# Mutating an antibody Fv against a DUF982 protein

The starting design is an antibody Fv that sits on a largely helical face of a DUF982 domain-containing protein from Hyphomicrobiales. All structures and outcomes here are computed, and none has been confirmed by experiment.

Target: MDPGPWNECVPVRMPDDPQIHMVSNTRQAVELLTKRWPVSHGQAYQAAIDICMAVLERESPAYVARVAFVAAAKEAQVNIVS

Starting design: VH: QVQLVQSGAEVKKPGASVKVSCKASGYTLTKDTIEWVRQAPRQGLEWMGEIYFRVGKARLNQKFKDRVTMTRDTSTSTVYMELSSLRSEDTAVYYCARDTFYTGFDYWGQGTLVTVSS VL: DIVMTQTPLSLSVTPGQPASISCRSSQSLVNEDGKNKLYWYLHKPGQPPQLLIYEASNRFSGVPDRFSGSGSGTDFTLKISRVEAEDVGVYYCMQSYQAPYTFGGGTKVEIK

This is the structural model for those sequences.
């Protein structure tokens, strides 16, 4: 059973795609990290994968996934739209 | 042409394990999720779990608890599903399916019949 | 777990006539991005399941335009405008809104 939405979404733009992705929950973050991310390595990337999977298994609260996702975006230079 | 080719039928005794392979043909698995679904005789479809190919992490249906392991081999574009402590009710056709960012489960393997009998 | 209820359990259809299959979920399948995480599959005898409709209303590549999907939230419909002999099989709806992903019980379509 997937956890509910984050309190605040994270709007991101991938380097090769003008579309803005409104990331509102941990499952959406995992979809981007595993299927669309510009890199497949890095300390923040690995932490985000591990933390998001733990949240999906109900082992951690959802807000820690959001924090980890933001850090992974900054590491990979994925634009967080403000 | 995209194909998922599964390993052949298996006959097992209760308590044994079975490992089913699912290999991509016509393309290289990189960023997709591979889903595992089974169908027991005269029954509907039942999701068993998924493996995120890029990172090798799996999410499993809690019904199967610690009996299922999913792994991947990036060099051969292959995923594996291993079901342990087999019971007669595990007799089913086991399917793998590709799950993409855009369309969900789009292409399915041909299925692998696993028969568990004493 | 989200329960998916299909009706009818079976259909016997004269060739060229329409068919309609209903799928109802025990909770809304609308994701935060407004998409319905609802999918339709056809399982023909001797073949693996094949995707017909994704996200409630989008036809998958290569699927004839006589197949259409509609609905939102908890109530979904698959329509076949003119049933052909090749459409025989068992139709399933599936949700991927949340794990465990679950299927409807299936609707068997036959030609009479």
């Amino acid at each position: 059973m997937d956890p509910g939405p984050w309190n605040e979404c994270v709007p991101v733009r991938m380097p090769d795609d003008p579309q803005i992705h409104m990331v509102s929950n941990t499952r959406q973050a995992v979809e981007l990290l595993t299927k669309r991310w510009p890199v497949s390595h890095g300390q923040a990337y690995q932490a985000a994968i591990d933390i998001c999977m733990a949240v999906l298994e109900r082992e951690s609260p959802a807000y820690v996934a959001r924090v980890a996702f933001v850090a992974a975006a900054k590491e990979a230079q994925v634009n967080i739209v403000s | 042409q995209v194909q998922l080719v599964q390993s052949g039928a298996e006959v097992k005794k209760p308590g044994a394990s079975v490992k089913v392979s699912c290999k991509a043909s016509g393309y290289t698995l990189t960023k997709d999720t591979i889903e595992w679904v089974r169908q027991a005789p005269r029954q509907g479809l039942e999701w068993m779990g998924e493996i995120y190919f890029r990172v090798g992490k799996a999410r499993l249906n809690q019904k199967f608890k610690d009996r299922v392991t999913m792994t991947r081999d990036t060099s051969t574009s292959t995923v594996y599903m291993e079901l342990s402590s087999l019971r007669s009710e595990d007799t089913a056709v086991y399917y793998c399916a590709r799950d993409t960012f855009y369309t969900g489960f789009d292409y399915w393997g041909q299925g692998t019949l696993v028969t568990v009998s004493s | 777990d989200i329960v998916m209820t299909q009706t009818p359990l079976s259909l016997s259809v004269t060739p060229g006539q329409p068919a309609s299959i209903s799928c109802r979920s025990s909770q809304s399948l609308v994701n935060e991005d407004g998409k319905n995480k609802l999918y339709w599959y056809l399982h023909k005898p001797g073949q693996p399941p094949q995707l017909l409709i994704y996200e409630a209303s989008n036809r998958f590549s290569g699927v004839p335009d006589r197949f259409s999907g509609s609905g939102s939230g908890t109530d979904f419909t698959l329509k076949i405008s003119r049933v052909e002999a090749e459409d025989v099989g068992v139709y399933y709806c599936m949700q991927s809104y949340q794990a465990p992903y679950t299927f409807g019980g299936g609707t068997k379509v036959e030609i009479k």

Binder residues are labelled HC (heavy chain) or LC (light chain) and numbered sequentially along each chain.

CDR-H2 lies across target T34 and M53, while HC F101 of CDR-H3 nestles among target H21, E31, L32, K35 and R36. The light chain meets the target's N-terminus and the region around target R27. Each mutant is built on, and compared with, the best design so far, called the working design.

## 1. HC Y52F

HC Y52F leaves the Fv a far weaker predicted binder. The tyrosine rests against target V30, T34 and M53. Phenylalanine lacks only the hydroxyl, yet this mutant cannot be placed reliably on the target. The contacts do not explain so large a loss.

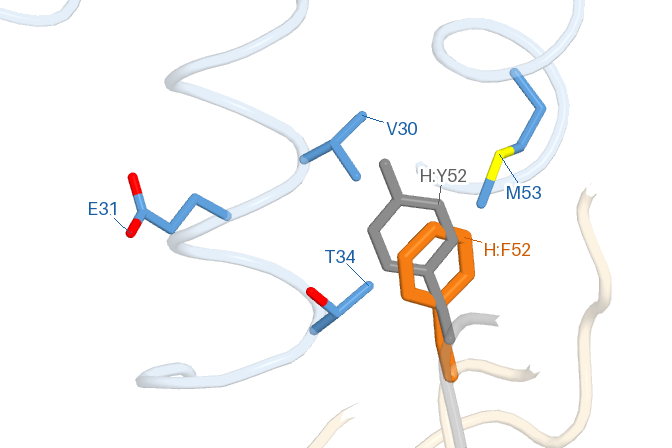
HC Y52F beside target V30, E31, T34 and M53, with the old side chain gray, the new one orange and target residues blue. Here and below, any dashes link polar atoms that lie close in one sampled model; the text counts only contacts that most of the models share.

## 2. HC V55L

The HC V55L mutant's predicted grip is far looser than before. Valine touches target T34 and I49, whereas leucine yields no trustworthy complex. The longer, differently branched side chain may fit poorly between the target's helices.

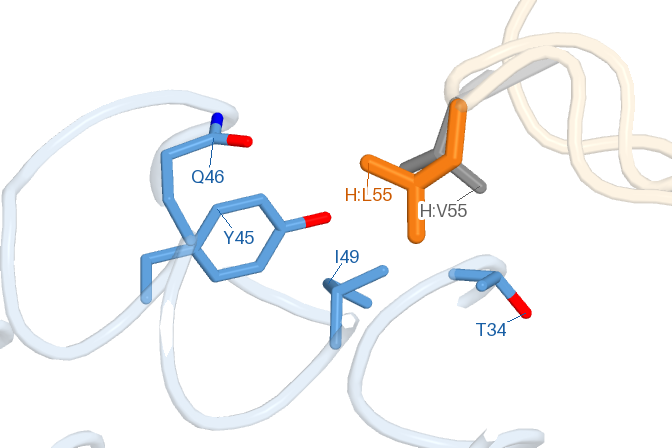
HC V55L, laid onto the earlier design's pose, near target T34, Y45, Q46 and I49.

## 3. HC K57R

HC K57R is a predicted gain for binding and enters the working design. Like lysine, arginine forms a salt bridge with target D50 and lies against target M53. Its broad guanidinium group may meet the carboxylate more favorably, although the unchanged contacts leave the reason open.

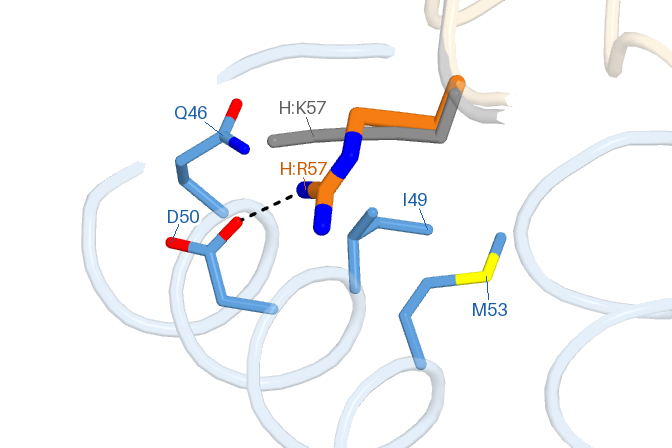
HC K57R with target Q46, I49, D50 and M53.

## 4. LC N31E

Set against the working design, the LC N31E mutant is predicted to bind tighter, and the mutation is kept. Asparagine hydrogen-bonds to target N25. Glutamate retains that bond, touches and hydrogen-bonds to target Q28, and forms a salt bridge with target R27. Pairing this positive charge plausibly drives the gain.

Elsewhere, HC D99 gains a salt bridge with target K35, and HC R59 no longer sits near the like charge of target R27. LC E32 and LC D33 lose hydrogen bonds to target N25 and Q28, respectively.

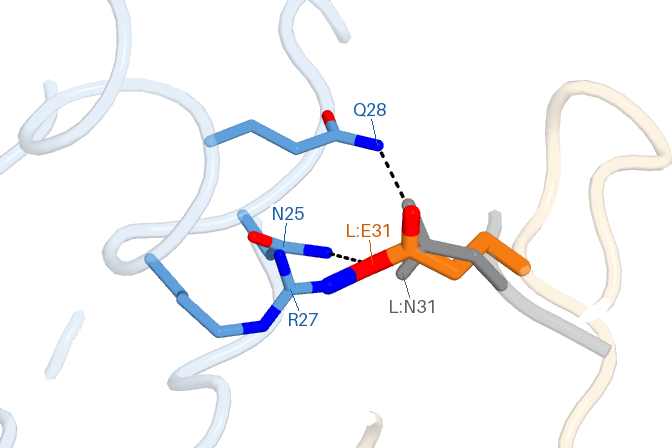
LC N31E with target N25, R27 and Q28.

## 5. LC A99G

LC A99G makes the Fv a weaker predicted binder. Alanine has a backbone hydrogen bond to target D2, while glycine only grazes target M1. Target D2 also loses its salt bridge with HC R59 and its hydrogen bond with LC Q98. The cost may lie in this local rearrangement more than in the missing methyl group.

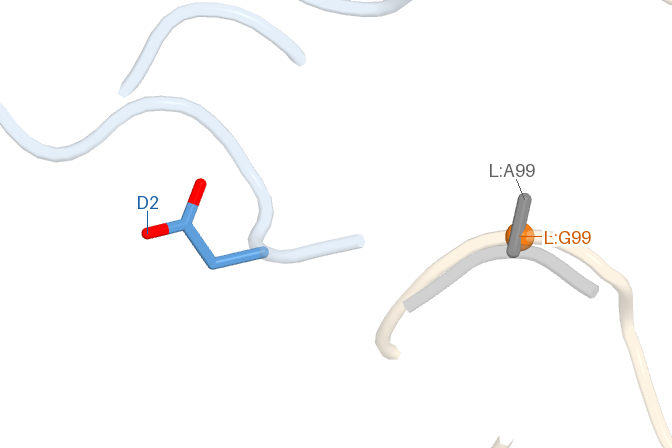
LC A99G beside target D2.

## 6. LC E32S

With LC E32S, the modelled grip loosens. Glutamate leans on target S24, and serine hydrogen-bonds to it. However, HC T33 loses its hydrogen bond to target K35, LC E31 its hydrogen bond to target N25, and HC R59 its salt bridge with target D2. These losses appear to outweigh the new bond.

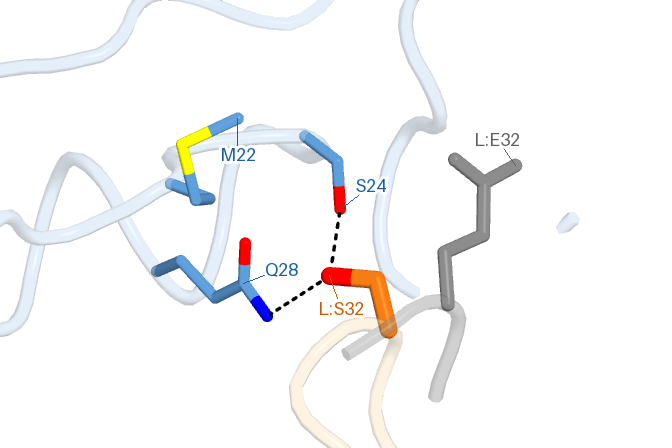
LC E32S with target M22, S24 and Q28.

## 7. HC D99W

HC D99W is a large predicted loss for binding. Aspartate holds target K35 through a salt bridge and a backbone hydrogen bond. With tryptophan, no dependable binding arrangement emerges, probably because a bulky, neutral ring replaces the lysine's compact, charged partner.

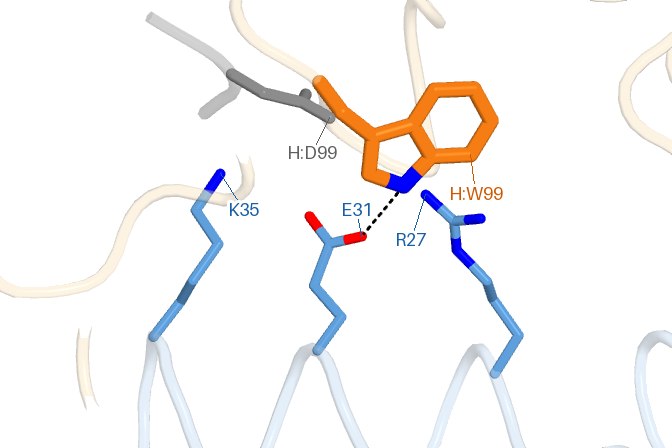
HC D99W with target R27, E31 and K35.

## 8. HC T33S, HC Y102E, LC K37R and LC A99G

This combined mutant is predicted to bind tighter than the working design, and all four mutations carry forward. HC S33 preserves threonine's hydrogen bond to target K35. HC E102 replaces tyrosine's hydrogen bond to target R36 with a salt bridge. LC R37, like the lysine before it, sits near the positive target R27, but adds a salt bridge with target E31.

LC G99 trades the backbone bond to target D2 for one to the backbone of target M1, and HC R59 loses its salt bridge with target D2. The new charge pairs could explain the gain, but no mutation can be credited alone.

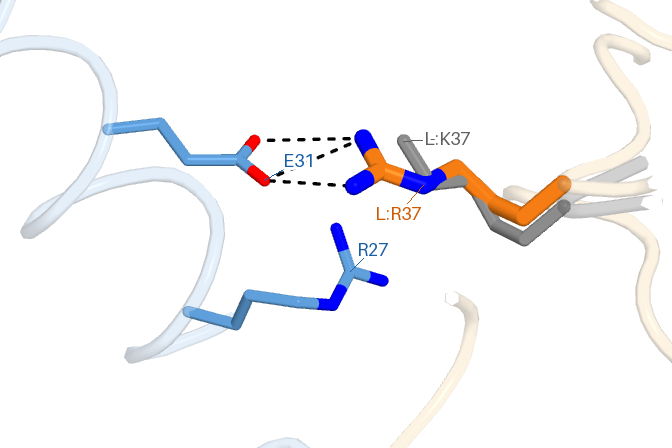
LC K37R with target R27 and E31.

## 9. HC Y52F

In the current working design, HC Y52F leaves the Fv about as good a predicted binder, and tyrosine stays. Phenylalanine keeps the packing against target V30, T34 and M53 but no longer reaches target K35. A salt bridge between HC K65 and target E57 also disappears. The hydroxyl seems dispensable here, so the collapse of mutant 1 suggests that its value depends on the surrounding sequence.

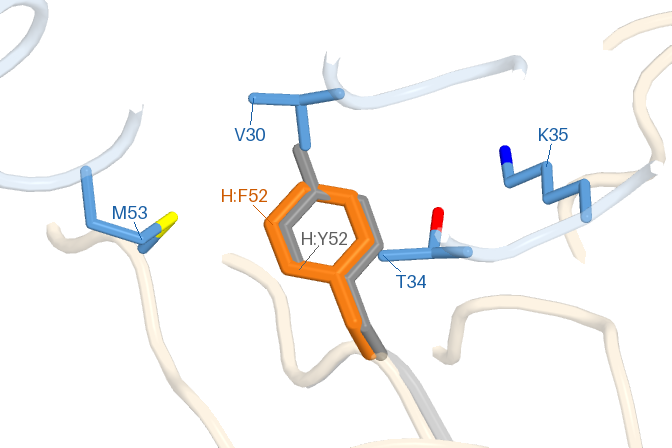
HC Y52F with target V30, T34, K35 and M53.

## 10. HC K31E, HC Y52T, HC R54L and HC V55W

This mutant's computed grip is far looser than before. In the working design, HC K31 touches target K35, HC Y52 covers the patch around target T34, HC R54 hydrogen-bonds to the backbone of target W37 and V39, and HC V55 meets target Y45. The mutant has no reliable placement. Charge reversal, ring removal, lost hydrogen bonds and added bulk could each contribute.

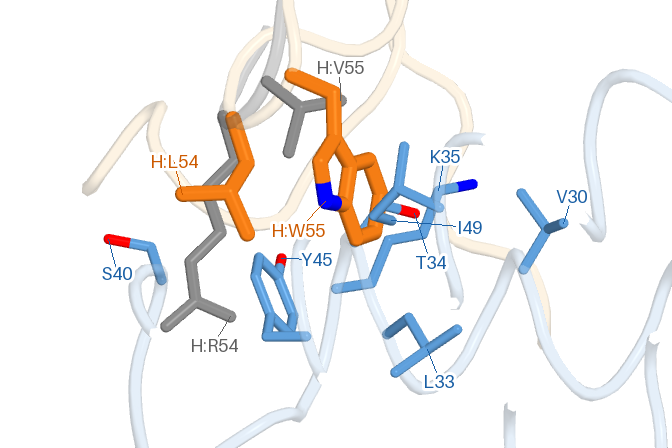
HC V55W and HC R54L, laid onto the earlier design's pose, near target residues including T34, S40, Y45 and I49.

## 11. HC Y52F, LC E31S, LC E32S and LC G99A

Together, these mutations are a large predicted loss for binding, leaving no credible complex. They alter the ring against target M53, the acid paired with target R27, and the residues meeting target S24 and M1. Removing both neighboring CDR-L1 acids may be especially costly, given mutants 4 and 6, but the effects cannot be separated.

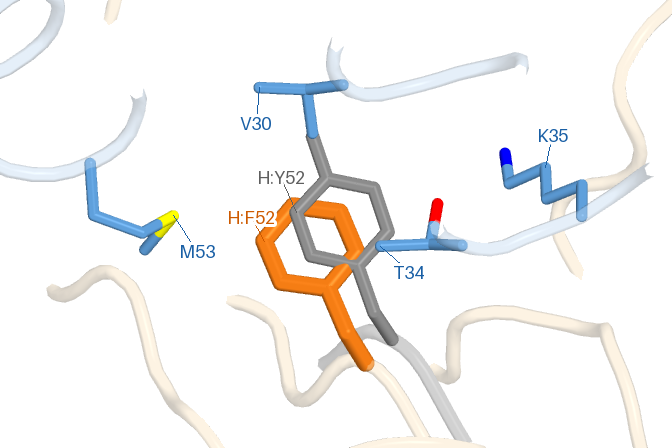
HC Y52F near target V30, T34, K35 and M53.

## 12. LC G99I

The LC G99I mutant and the working design are predicted to bind about equally, so glycine stays. Isoleucine keeps the backbone hydrogen bond with target M1 and adds packing against it, while LC Q98 loses contact with target D2. There appears to be room for bulk here, but little reward.

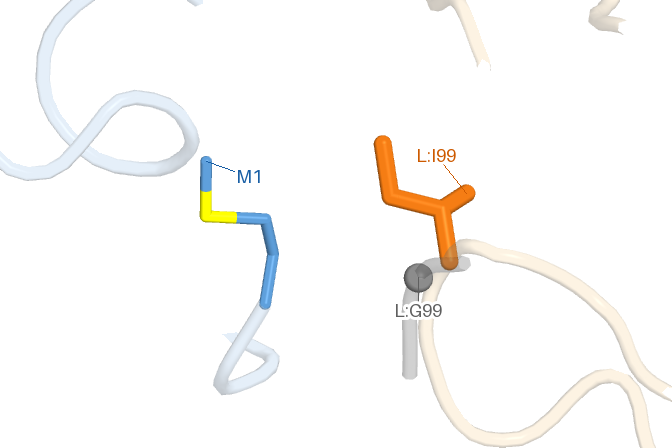
LC G99I beside target M1.

## 13. LC G99A

LC G99A leaves predicted binding about the same and is not adopted. Alanine and glycine make the same main-chain hydrogen bond with target M1, which needs no particular side chain. The preference for alanine in mutant 5 does not persist in this background.

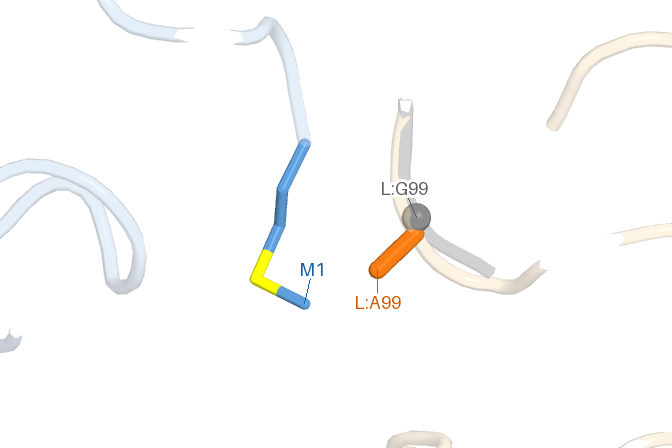
LC G99A beside target M1.

## 14. HC K31E, HC Y52Q, HC R59K and HC F101Q

This mutant's expected grip is far looser, and its position on the target is uncertain. Beforehand, HC K31 touches target K35, HC R59 touches target L56, and HC Y52 and HC F101 press against the helix bearing target K35. Replacing both rings with polar glutamine probably sacrifices much of that packing, though the other mutations may share the blame.

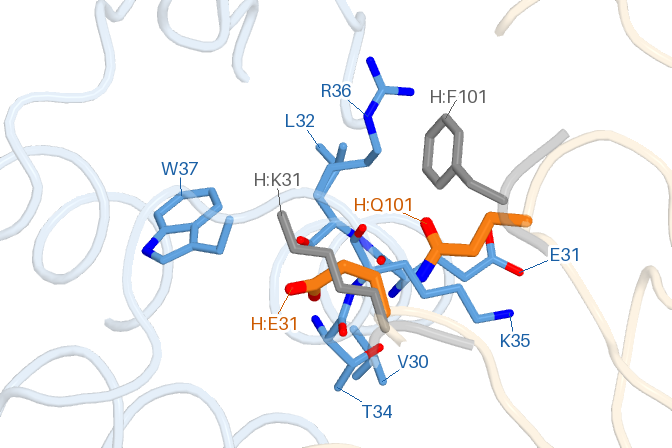
HC F101Q and HC K31E, laid onto the earlier design's pose, near target residues including E31, L32, K35 and R36.

## 15. HC R54Y

HC R54Y is a predicted loss for binding. Arginine lies along target T34, W37 and S40 and hydrogen-bonds to the backbone of target W37 and V39. Tyrosine retains only the contact with target S40, and the salt bridge from HC K65 to target E57 is lost. A rigid phenol presumably cannot match arginine's reach toward several backbone carbonyls.

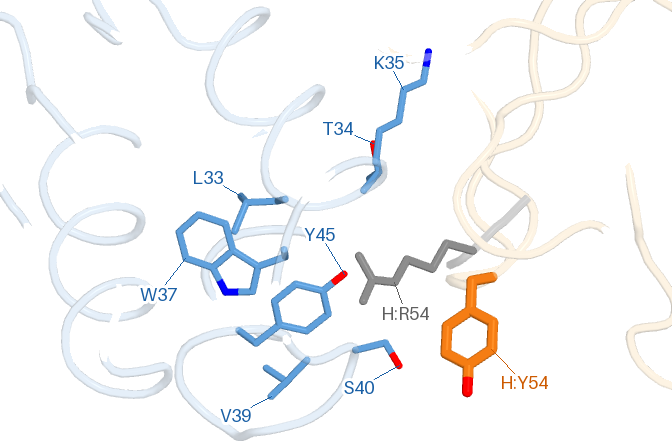
HC R54Y with target residues including T34, W37, V39 and S40.

## The final design

Mutant 8 is the best overall and is predicted to bind far better than the start. It carries HC T33S, HC K57R, HC Y102E, LC N31E, LC K37R and LC A99G.

Final design: VH: QVQLVQSGAEVKKPGASVKVSCKASGYTLTKDSIEWVRQAPRQGLEWMGEIYFRVGRARLNQKFKDRVTMTRDTSTSTVYMELSSLRSEDTAVYYCARDTFETGFDYWGQGTLVTVSS VL: DIVMTQTPLSLSVTPGQPASISCRSSQSLVEEDGKNRLYWYLHKPGQPPQLLIYEASNRFSGVPDRFSGSGSGTDFTLKISRVEAEDVGVYYCMQSYQGPYTFGGGTKVEIK

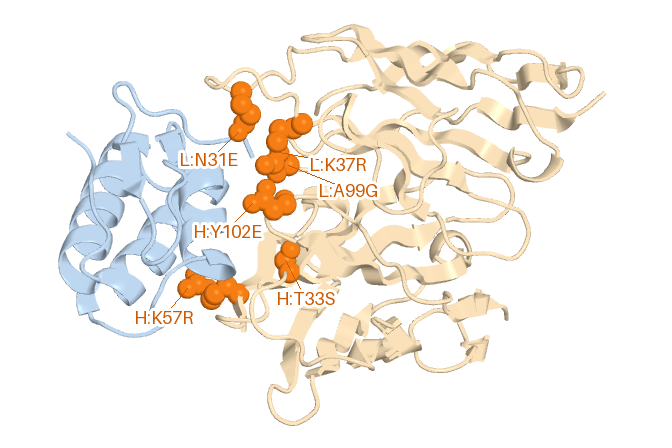
The final complex, with the target pale blue, the binder pale orange and side chains that differ from the start as orange spheres.

## What this target wants

The predictions favor complementary charges along the target's helices. The clearest cases are arginine at HC 57 facing target D50 and glutamate at LC 31 facing target R27. Aspartate at HC 99 suits target K35. Glutamate at HC 102 and arginine at LC 37, facing target R36 and E31, are supported only in combination.

They also favor arginine at HC 54 for the target's loop backbone, a compact valine at HC 55 and glutamate at LC 32. Aromatic rings at HC 52 and HC 101 supply broad packing, although their removal is tested only alongside other mutations. LC 99 binds through its backbone and tolerates glycine, alanine or isoleucine in the final background.

The changes to avoid are added bulk at HC 55 or HC 99, loss of the CDR-L1 acids, and replacement of several central heavy-chain contacts at once.